# Side chains at the interface of a minibinder and MutT

The target was MutT from Kurthia, annotated as a DNA mismatch repair protein. The binding site combined two helical segments with neighbouring strands and loops, offering both nonpolar surface and many acidic side chains.

Target sequence: MHKRSAIILIEQGCVALIKRVKNGRRYYTFPGGKVEEDETVEAAAKREAFEELGLVVAIGNCLITVPYDGTQYYYYATRQSGIFGQGTGEEFVDMRAEDTYEAVWMPLQALRQHDIIPIEVVEKVLEQEGLYET

Starting minibinder, 77 residues: MSIRELLEEAERLMDRIINSKDKSERSRAFEEFMELYQEIDQAAKSAAGEENESVAAYLRRLLARYRAKRRRLRRQQ

Predicted complex (target, then binder):
């Protein structure tokens, strides 16, 4: 069973997402990735936040788990240090040759207007932030 | 500890992260590195602007080494 771990980092009404272009499709994901062997789910969340956002985060409550070829864990996180996007630039030439990604801030009120995966997490985030409405 | 001493320790931790053959040791070193990163960031915020910018550039170089290591590991899988 595969495990994935990701974070929900919210600052000033915006959530941190990864904008991806893969096989011609543009979409967004929460910062995260596969949990490695001998790694806890929480440690993976911290590692992925550092790798993808350039931030050291503290891991809070698990907001939701999503069954998808295993289990995906989504944790609230808070920034402890770092500058958003530091070290994520053009130094990854190989990444640009295959796929592209970019760390972005997206206003919470705009989440439903974009292709964000998985939608279950978006809906849960909006519910928790008091923006879940008809 | 001074910012210089903190950066020297950060580099030693990065060497362990990159070179250790033991996955558990690399994971522990990475967690120690992230904690030290927080301490360095706090110390840099207390420093003058030029020193703060120099610290940021140094940390960026360390992160680049880590990411290069990660790319190599992913290719071997």
């Amino acid at each position: 069973m595969h495990k994935r771990s990701a974070i929900i980092l919210i600052e000033q009404g915006c959530v941190a997402l990864i904008k991806r272009v893969k096989n011609g499709r543009r979409y967004y994901t929460f910062p995260g990735g596969k949990v490695e062997e001998d790694e806890t789910v929480e440690a993976a969340a911290k590692r992925e936040a550092f790798e993808e956002l350039g931030l050291v985060v503290a891991i809070g409550n698990c907001l939701i788990t999503v069954p998808y070829d295993g289990t995906q864990y989504y944790y609230y996180a808070t920034r402890q240090s770092g500058i958003f996007g530091q070290g994520t630039g053009e130094e990854f030439v190989d990444m640009r040759a295959e796929d592209t990604y970019e760390a972005v801030w997206m206003p919470l009120q705009a989440l439903r207007q974009h292709d964000i995966i998985p939608i279950e997490v978006v809906e849960k985030v909006l519910e928790q932030e008091g923006l879940y409405e008809t | 500890m001074s910012i210089r001493e903190l950066l020297e320790e950060a580099e030693r931790l990065m060497d362990r992260i990159i070179n250790s053959k033991d996955k558990s040791e690399r994971s522990r070193a990475f967690e120690e590195f992230m904690e030290l990163y927080q301490e360095i960031d706090q110390a840099a915020k207390s420093a003058a602007g030029e020193e703060n910018e120099s610290v940021a550039a140094y940390l960026r170089r360390l992160l680049a080494r880590y990411r290069a290591k990660r790319r190599r590991l992913r290719r071997q899988q």

The binder met this site with its second and third helices. Every structure here was predicted, and every binding outcome was inferred from those models rather than measured. Each mutant was made from the running best and compared with it.

## The helix faces around target Phe50

The first mutant, p.Gln38Leu with p.Leu63Val, was a better predicted binder than the start and became the running best. Binder residue 38 moved from target Val56 and Ser81 to Gln80, while Val63 stayed against target Phe50. Binder Arg67 gained a hydrogen bond to the Phe50 backbone, and binder Tyr37 lost one to target Gln86. Neither substitution could be credited alone.

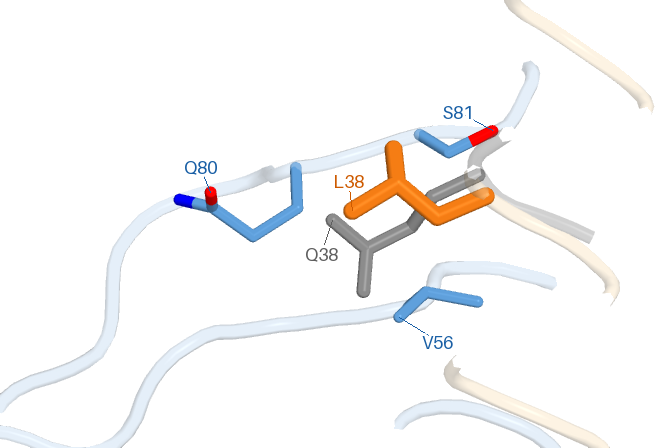
The p.Gln38Leu substitution, with the old side chain gray, the new one orange, and target Val56, Gln80 and Ser81 blue. The close-ups each come from a single predicted structure, whose polar contacts are dashed; some don't hold up in repeat predictions, and the text doesn't count them.

Adding p.Glu31Leu and p.Val63Thr gave a mutant that ranked far better, and both were carried forward. The two positions kept their respective target partners, Ala43 and Phe50. Binder Tyr66 now reached Phe50 too, though binder Met34 left target Lys46. Leucine may have suited the nonpolar alanine better than glutamate did, but its contribution was not isolated.

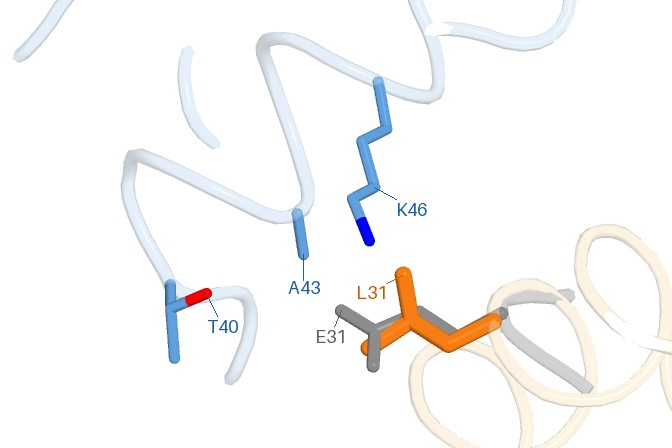
Binder p.Glu31Leu beside target Thr40, Ala43 and Lys46.

The p.Phe30Thr mutant scored below the running best. Threonine still touched target Arg47 and Phe50, as the ring had, but the binder shifted, breaking salt bridges from its Lys23 to target Glu37 and from its Arg70 to target Glu36. A polar side chain may have fitted this spot less well.

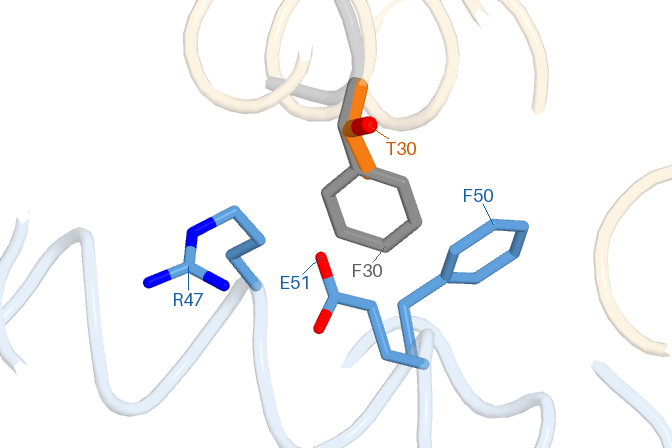
Binder p.Phe30Thr near target Arg47, Phe50 and Glu51, with the old binder laid onto the new pose.

## Helix 3 and target Glu51

Together, p.Arg74Tyr and p.Arg75Tyr made a far poorer predicted binder. Binder Arg74 had formed salt bridges with target Glu51 and Glu91, and Arg75 with target Asp94. Tyr74 found no stable partner and Tyr75 only grazed Asp94, suggesting that neutral rings could not replace positive charge against this acidic surface.

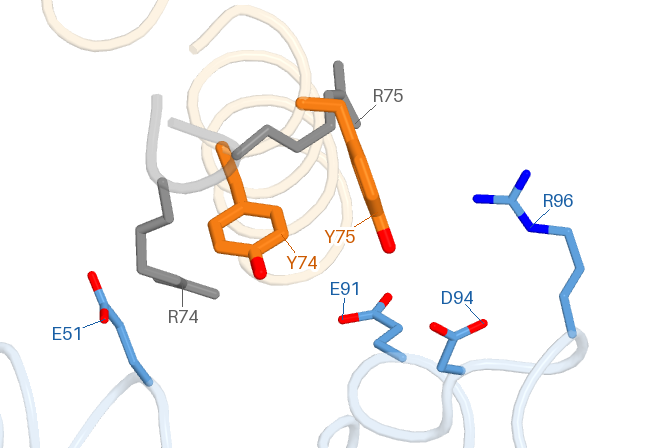
Binder p.Arg74Tyr and p.Arg75Tyr with target Glu51, Glu91, Asp94 and Arg96.

On its own, p.Tyr66Val ranked far worse. The tyrosine had rested against target Phe50 and Glu51 and hydrogen-bonded to the latter. Valine kept only Phe50, and the binder changed position, probably because this short side chain lacked both the ring's reach and its hydroxyl.

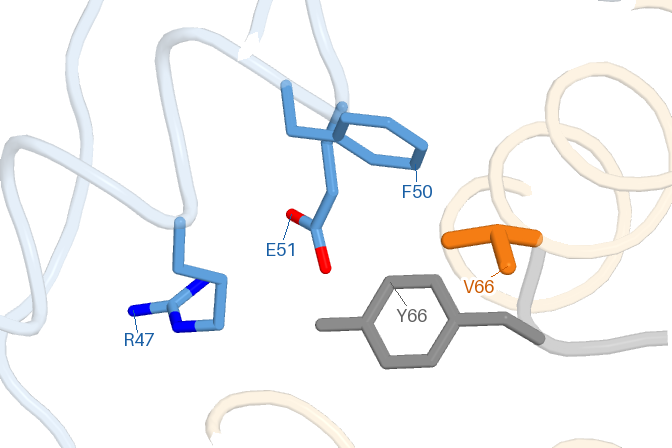
Binder p.Tyr66Val facing target Arg47, Phe50 and Glu51.

The pair p.Phe30Trp and p.Arg74Phe scored below the running best. In a shifted pose, the larger Trp30 retained target Arg47 and Phe50 and added Glu51, but Phe74 gave up the salt bridges to target Glu51 and Glu91. The lost charge, the added bulk, or both could have been responsible.

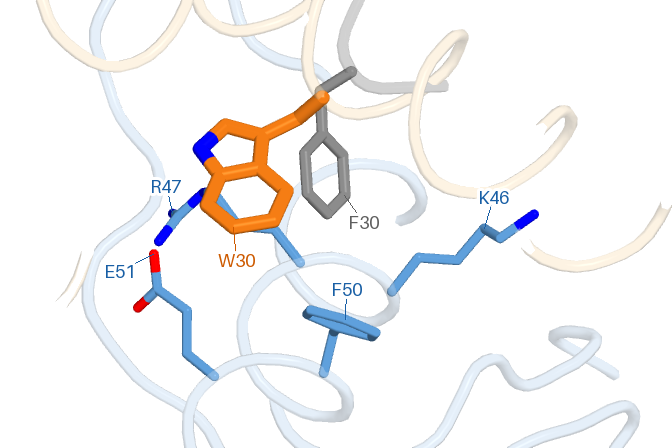
Binder p.Phe30Trp among target Lys46, Arg47, Phe50 and Glu51.

With p.Lys23Glu and p.Tyr66Arg, the design ranked far worse. Reversing the charge at binder position 23 removed its salt bridge to target Glu37. Arg66 lost the tyrosine's contact with target Phe50 and only brushed Glu51, and the pose moved. A positive side chain near an acid thus did not guarantee a salt bridge.

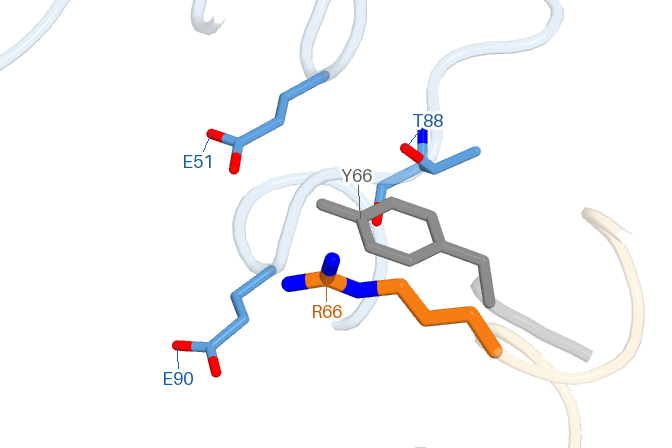
Binder p.Tyr66Arg near target Glu51, Thr88 and Glu90, with the old binder superposed on the new pose.

## Helix 2 and the target strands

Combining p.Ser24Tyr with p.Met34Gln produced a far poorer predicted binder. Binder residue 24 touched target Asp38 either way. Gln34 kept target Val56 but exchanged Phe50 for Lys46, and binder Tyr66 lost its hydrogen bond to target Glu51. A polar amide on a nonpolar patch was a plausible cause, although Tyr24 may have contributed.

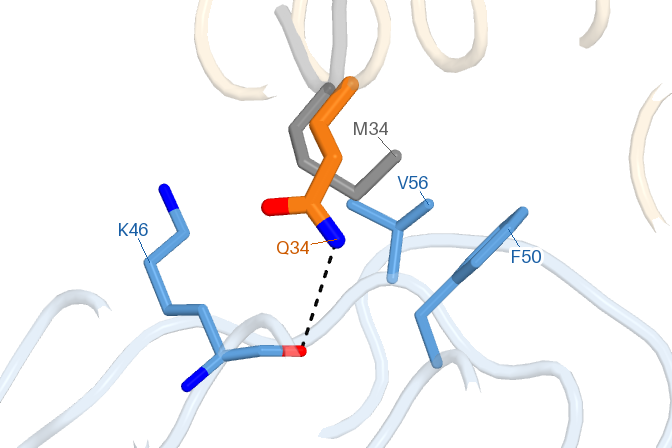
Binder p.Met34Gln against target Lys46, Phe50 and Val56.

The mutant carrying p.Leu38Phe and p.Arg71Ile scored far below the running best. Binder Leu38 had contacted target Gln80, and Arg71 had paired with target Glu90 and Asp94. The mutant could not be placed reliably on the target, so no new contacts were available to explain the drop.

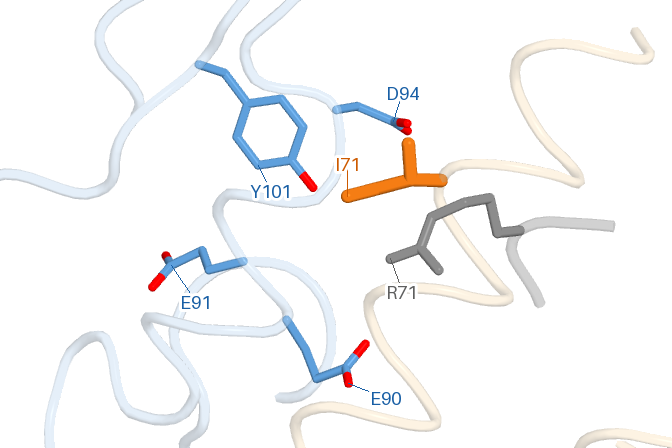
Binder p.Arg71Ile with target Glu90, Glu91, Asp94 and Tyr101.

Next, p.Asp41Gln ranked far worse. Glutamine preserved the hydrogen bond to target Ser81 but not the aspartate's close fit against it, and binder Tyr37 also lost contact with that serine. The longer, neutral side chain may have loosened this corner, though these modest changes did not fully explain so large a loss.

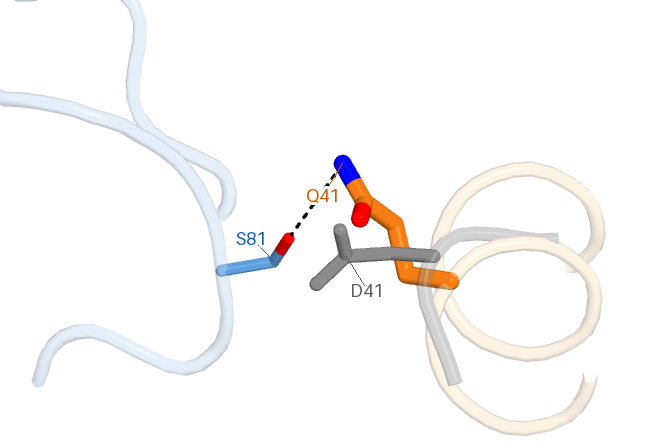
Binder p.Asp41Gln next to target Ser81.

The single substitution p.Met34Leu scored above the running best and was carried forward. Leucine kept methionine's contacts with target Phe50 and Val56 and added Lys46. Branched and less flexible, it may have filled the nonpolar space beside the lysine's carbon chain more snugly.

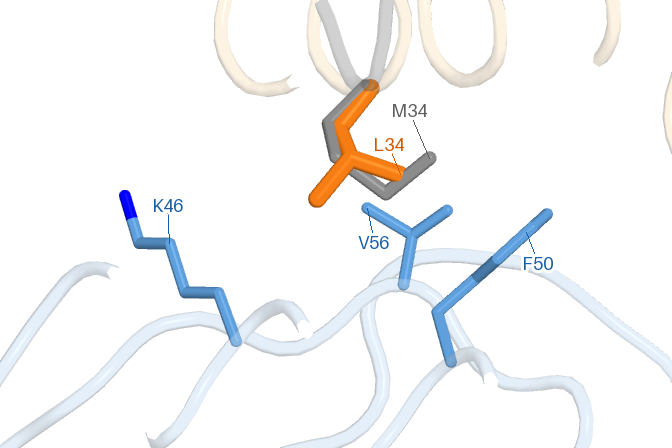
Binder p.Met34Leu against target Lys46, Phe50 and Val56.

From that new running best, p.Leu34Gln with p.Arg71Gln gave a far poorer predicted binder. Gln34 lost target Phe50 and only skimmed Lys46, Arg47 and Val56, while Gln71 lost the salt bridge to target Glu90. This again fitted a nonpolar preference at binder position 34, again without separating the two substitutions.

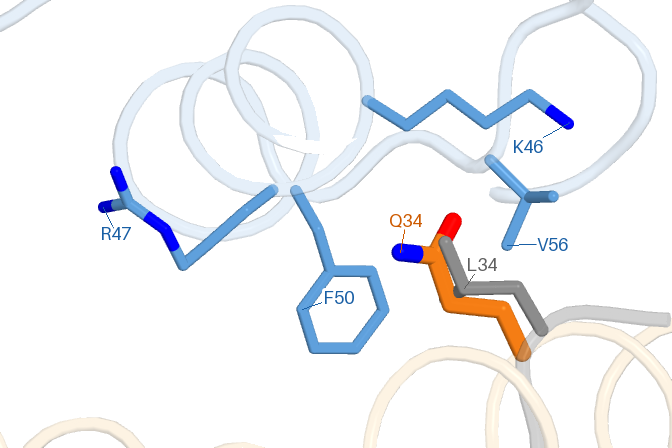
Binder p.Leu34Gln among target Lys46, Arg47, Phe50 and Val56.

The combination of p.Phe30Val and p.Arg60His ranked about level with the running best and was not kept. As the binder shifted, Val30 retained target Arg47 but lost Phe50, and binder residue 60 traded target Gln86 for Ile83. A ring at position 30 therefore seemed dispensable, at least alongside His60.

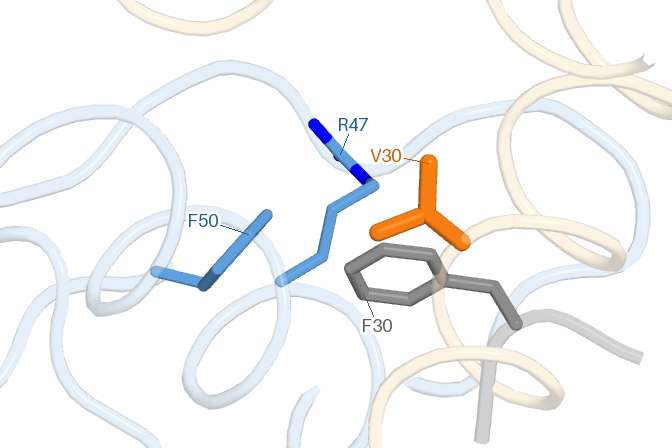
Binder p.Phe30Val beside target Arg47 and Phe50.

## The arginine cluster of helix 3

Introducing p.Arg70Pro made a poorer predicted binder. The arginine had bridged to target Glu36 and Glu51, despite lying near the positive target Arg47. Proline made no lasting contact, the pose shifted, and binder Arg67 lost hydrogen bonds to the backbone of target Glu51 and Gly87. Besides removing charge, proline may have distorted the helix.

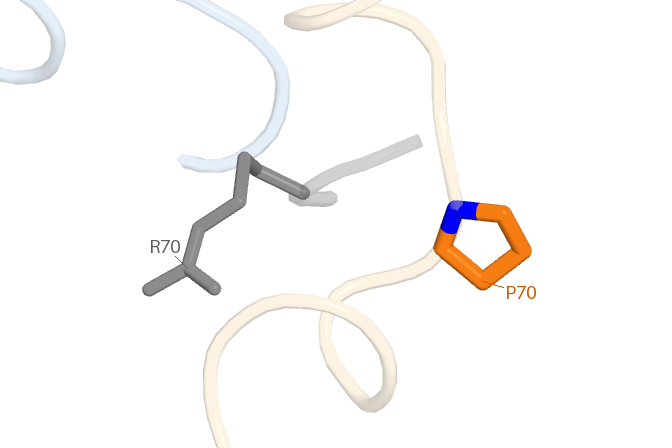
Binder p.Arg70Pro, with the old binder laid onto the new pose and no target residue close enough to draw.

The p.Arg71Lys mutant scored about the same as the running best and was set aside. Arginine had touched target Val93 and formed a salt bridge with Glu90, whereas lysine made only glancing contact with these and Asp94. That particular bridge seemed expendable, perhaps because the positive charge remained.

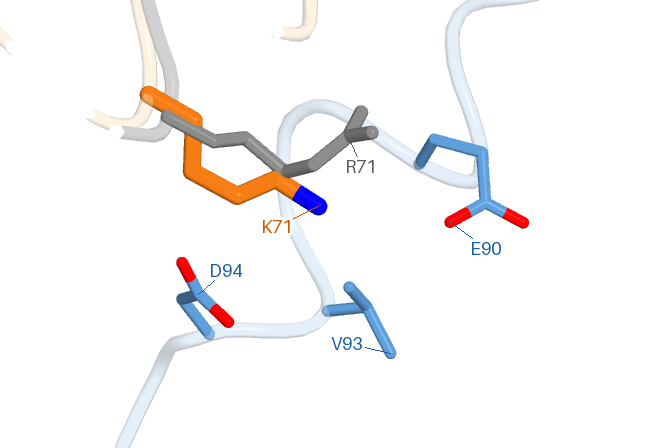
Binder p.Arg71Lys near target Glu90, Val93 and Asp94.

With p.Arg70His, the design ranked far worse. Histidine, shorter and mostly uncharged, lost the bridges to target Glu36 and Glu51. The binder moved, and its Arg71 and Arg74 lost their bridges to target Glu90 and Glu91, respectively. This wider loss of charge pairing might explain why histidine fared worse than proline.

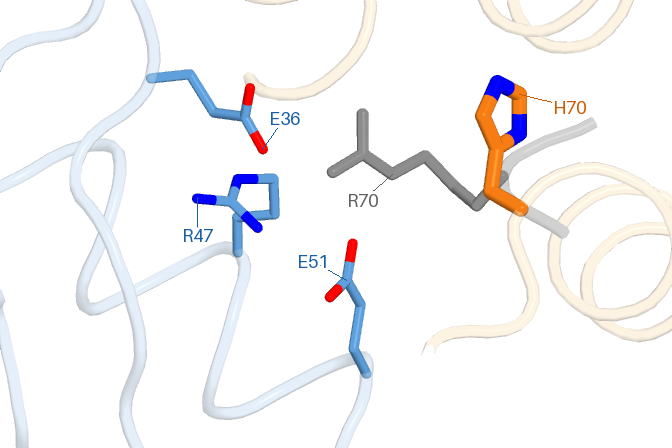
Binder p.Arg70His with target Glu36, Arg47 and Glu51.

The p.Arg74Lys substitution left the ranking essentially unchanged and was not adopted. Where arginine had paired with target Glu91, lysine paired with target Glu51, suggesting that either positive side chain could find an acidic partner here.

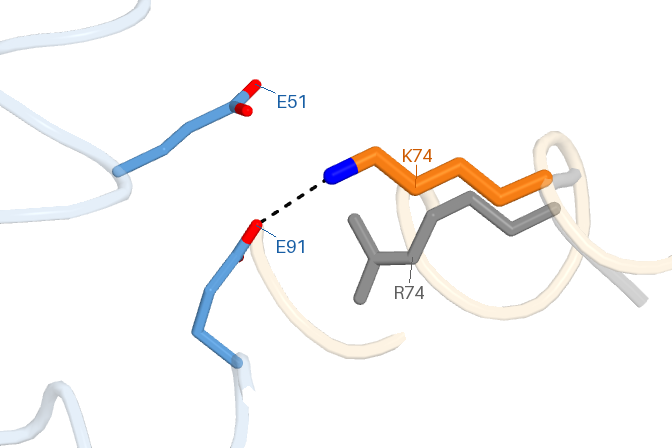
Binder p.Arg74Lys with target Glu51 and Glu91.

## The whole interface

The overall best design carried p.Glu31Leu, p.Met34Leu, p.Gln38Leu and p.Leu63Thr. It was a far better predicted binder than the start, with a confidently modelled interface.

Final sequence: MSIRELLEEAERLMDRIINSKDKSERSRAFLEFLELYLEIDQAAKSAAGEENESVAAYLRRLTARYRAKRRRLRRQQ

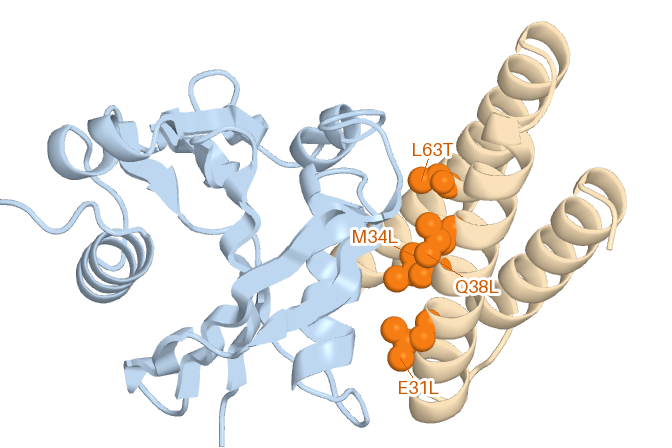
The final complex, with the target pale blue, the binder pale orange, and side chains that differ from the start as orange spheres.

The predictions favored a nonpolar face on binder helix 2, with leucine at 34 against target Lys46, Phe50 and Val56, the only gain traced to a single substitution. Binder Leu31, Leu38 and Thr63 were favored only as members of pairs. The models also preferred binder Tyr66, spanning target Phe50 and Glu51, and the short binder Asp41 at target Ser81.

Against the target's acids, they favored a positive helix 3: arginine at 70, and arginine or lysine at 71 and 74. Binder Arg67 bonded to the target backbone but was never varied. The binder choices to avoid were threonine at 30, glutamine at 41, valine at 66, and proline or histidine at 70. Paired substitutions argued, less directly, against glutamine at 34, arginine at 66, glutamate at 23, and uncharged side chains at 71 or 74.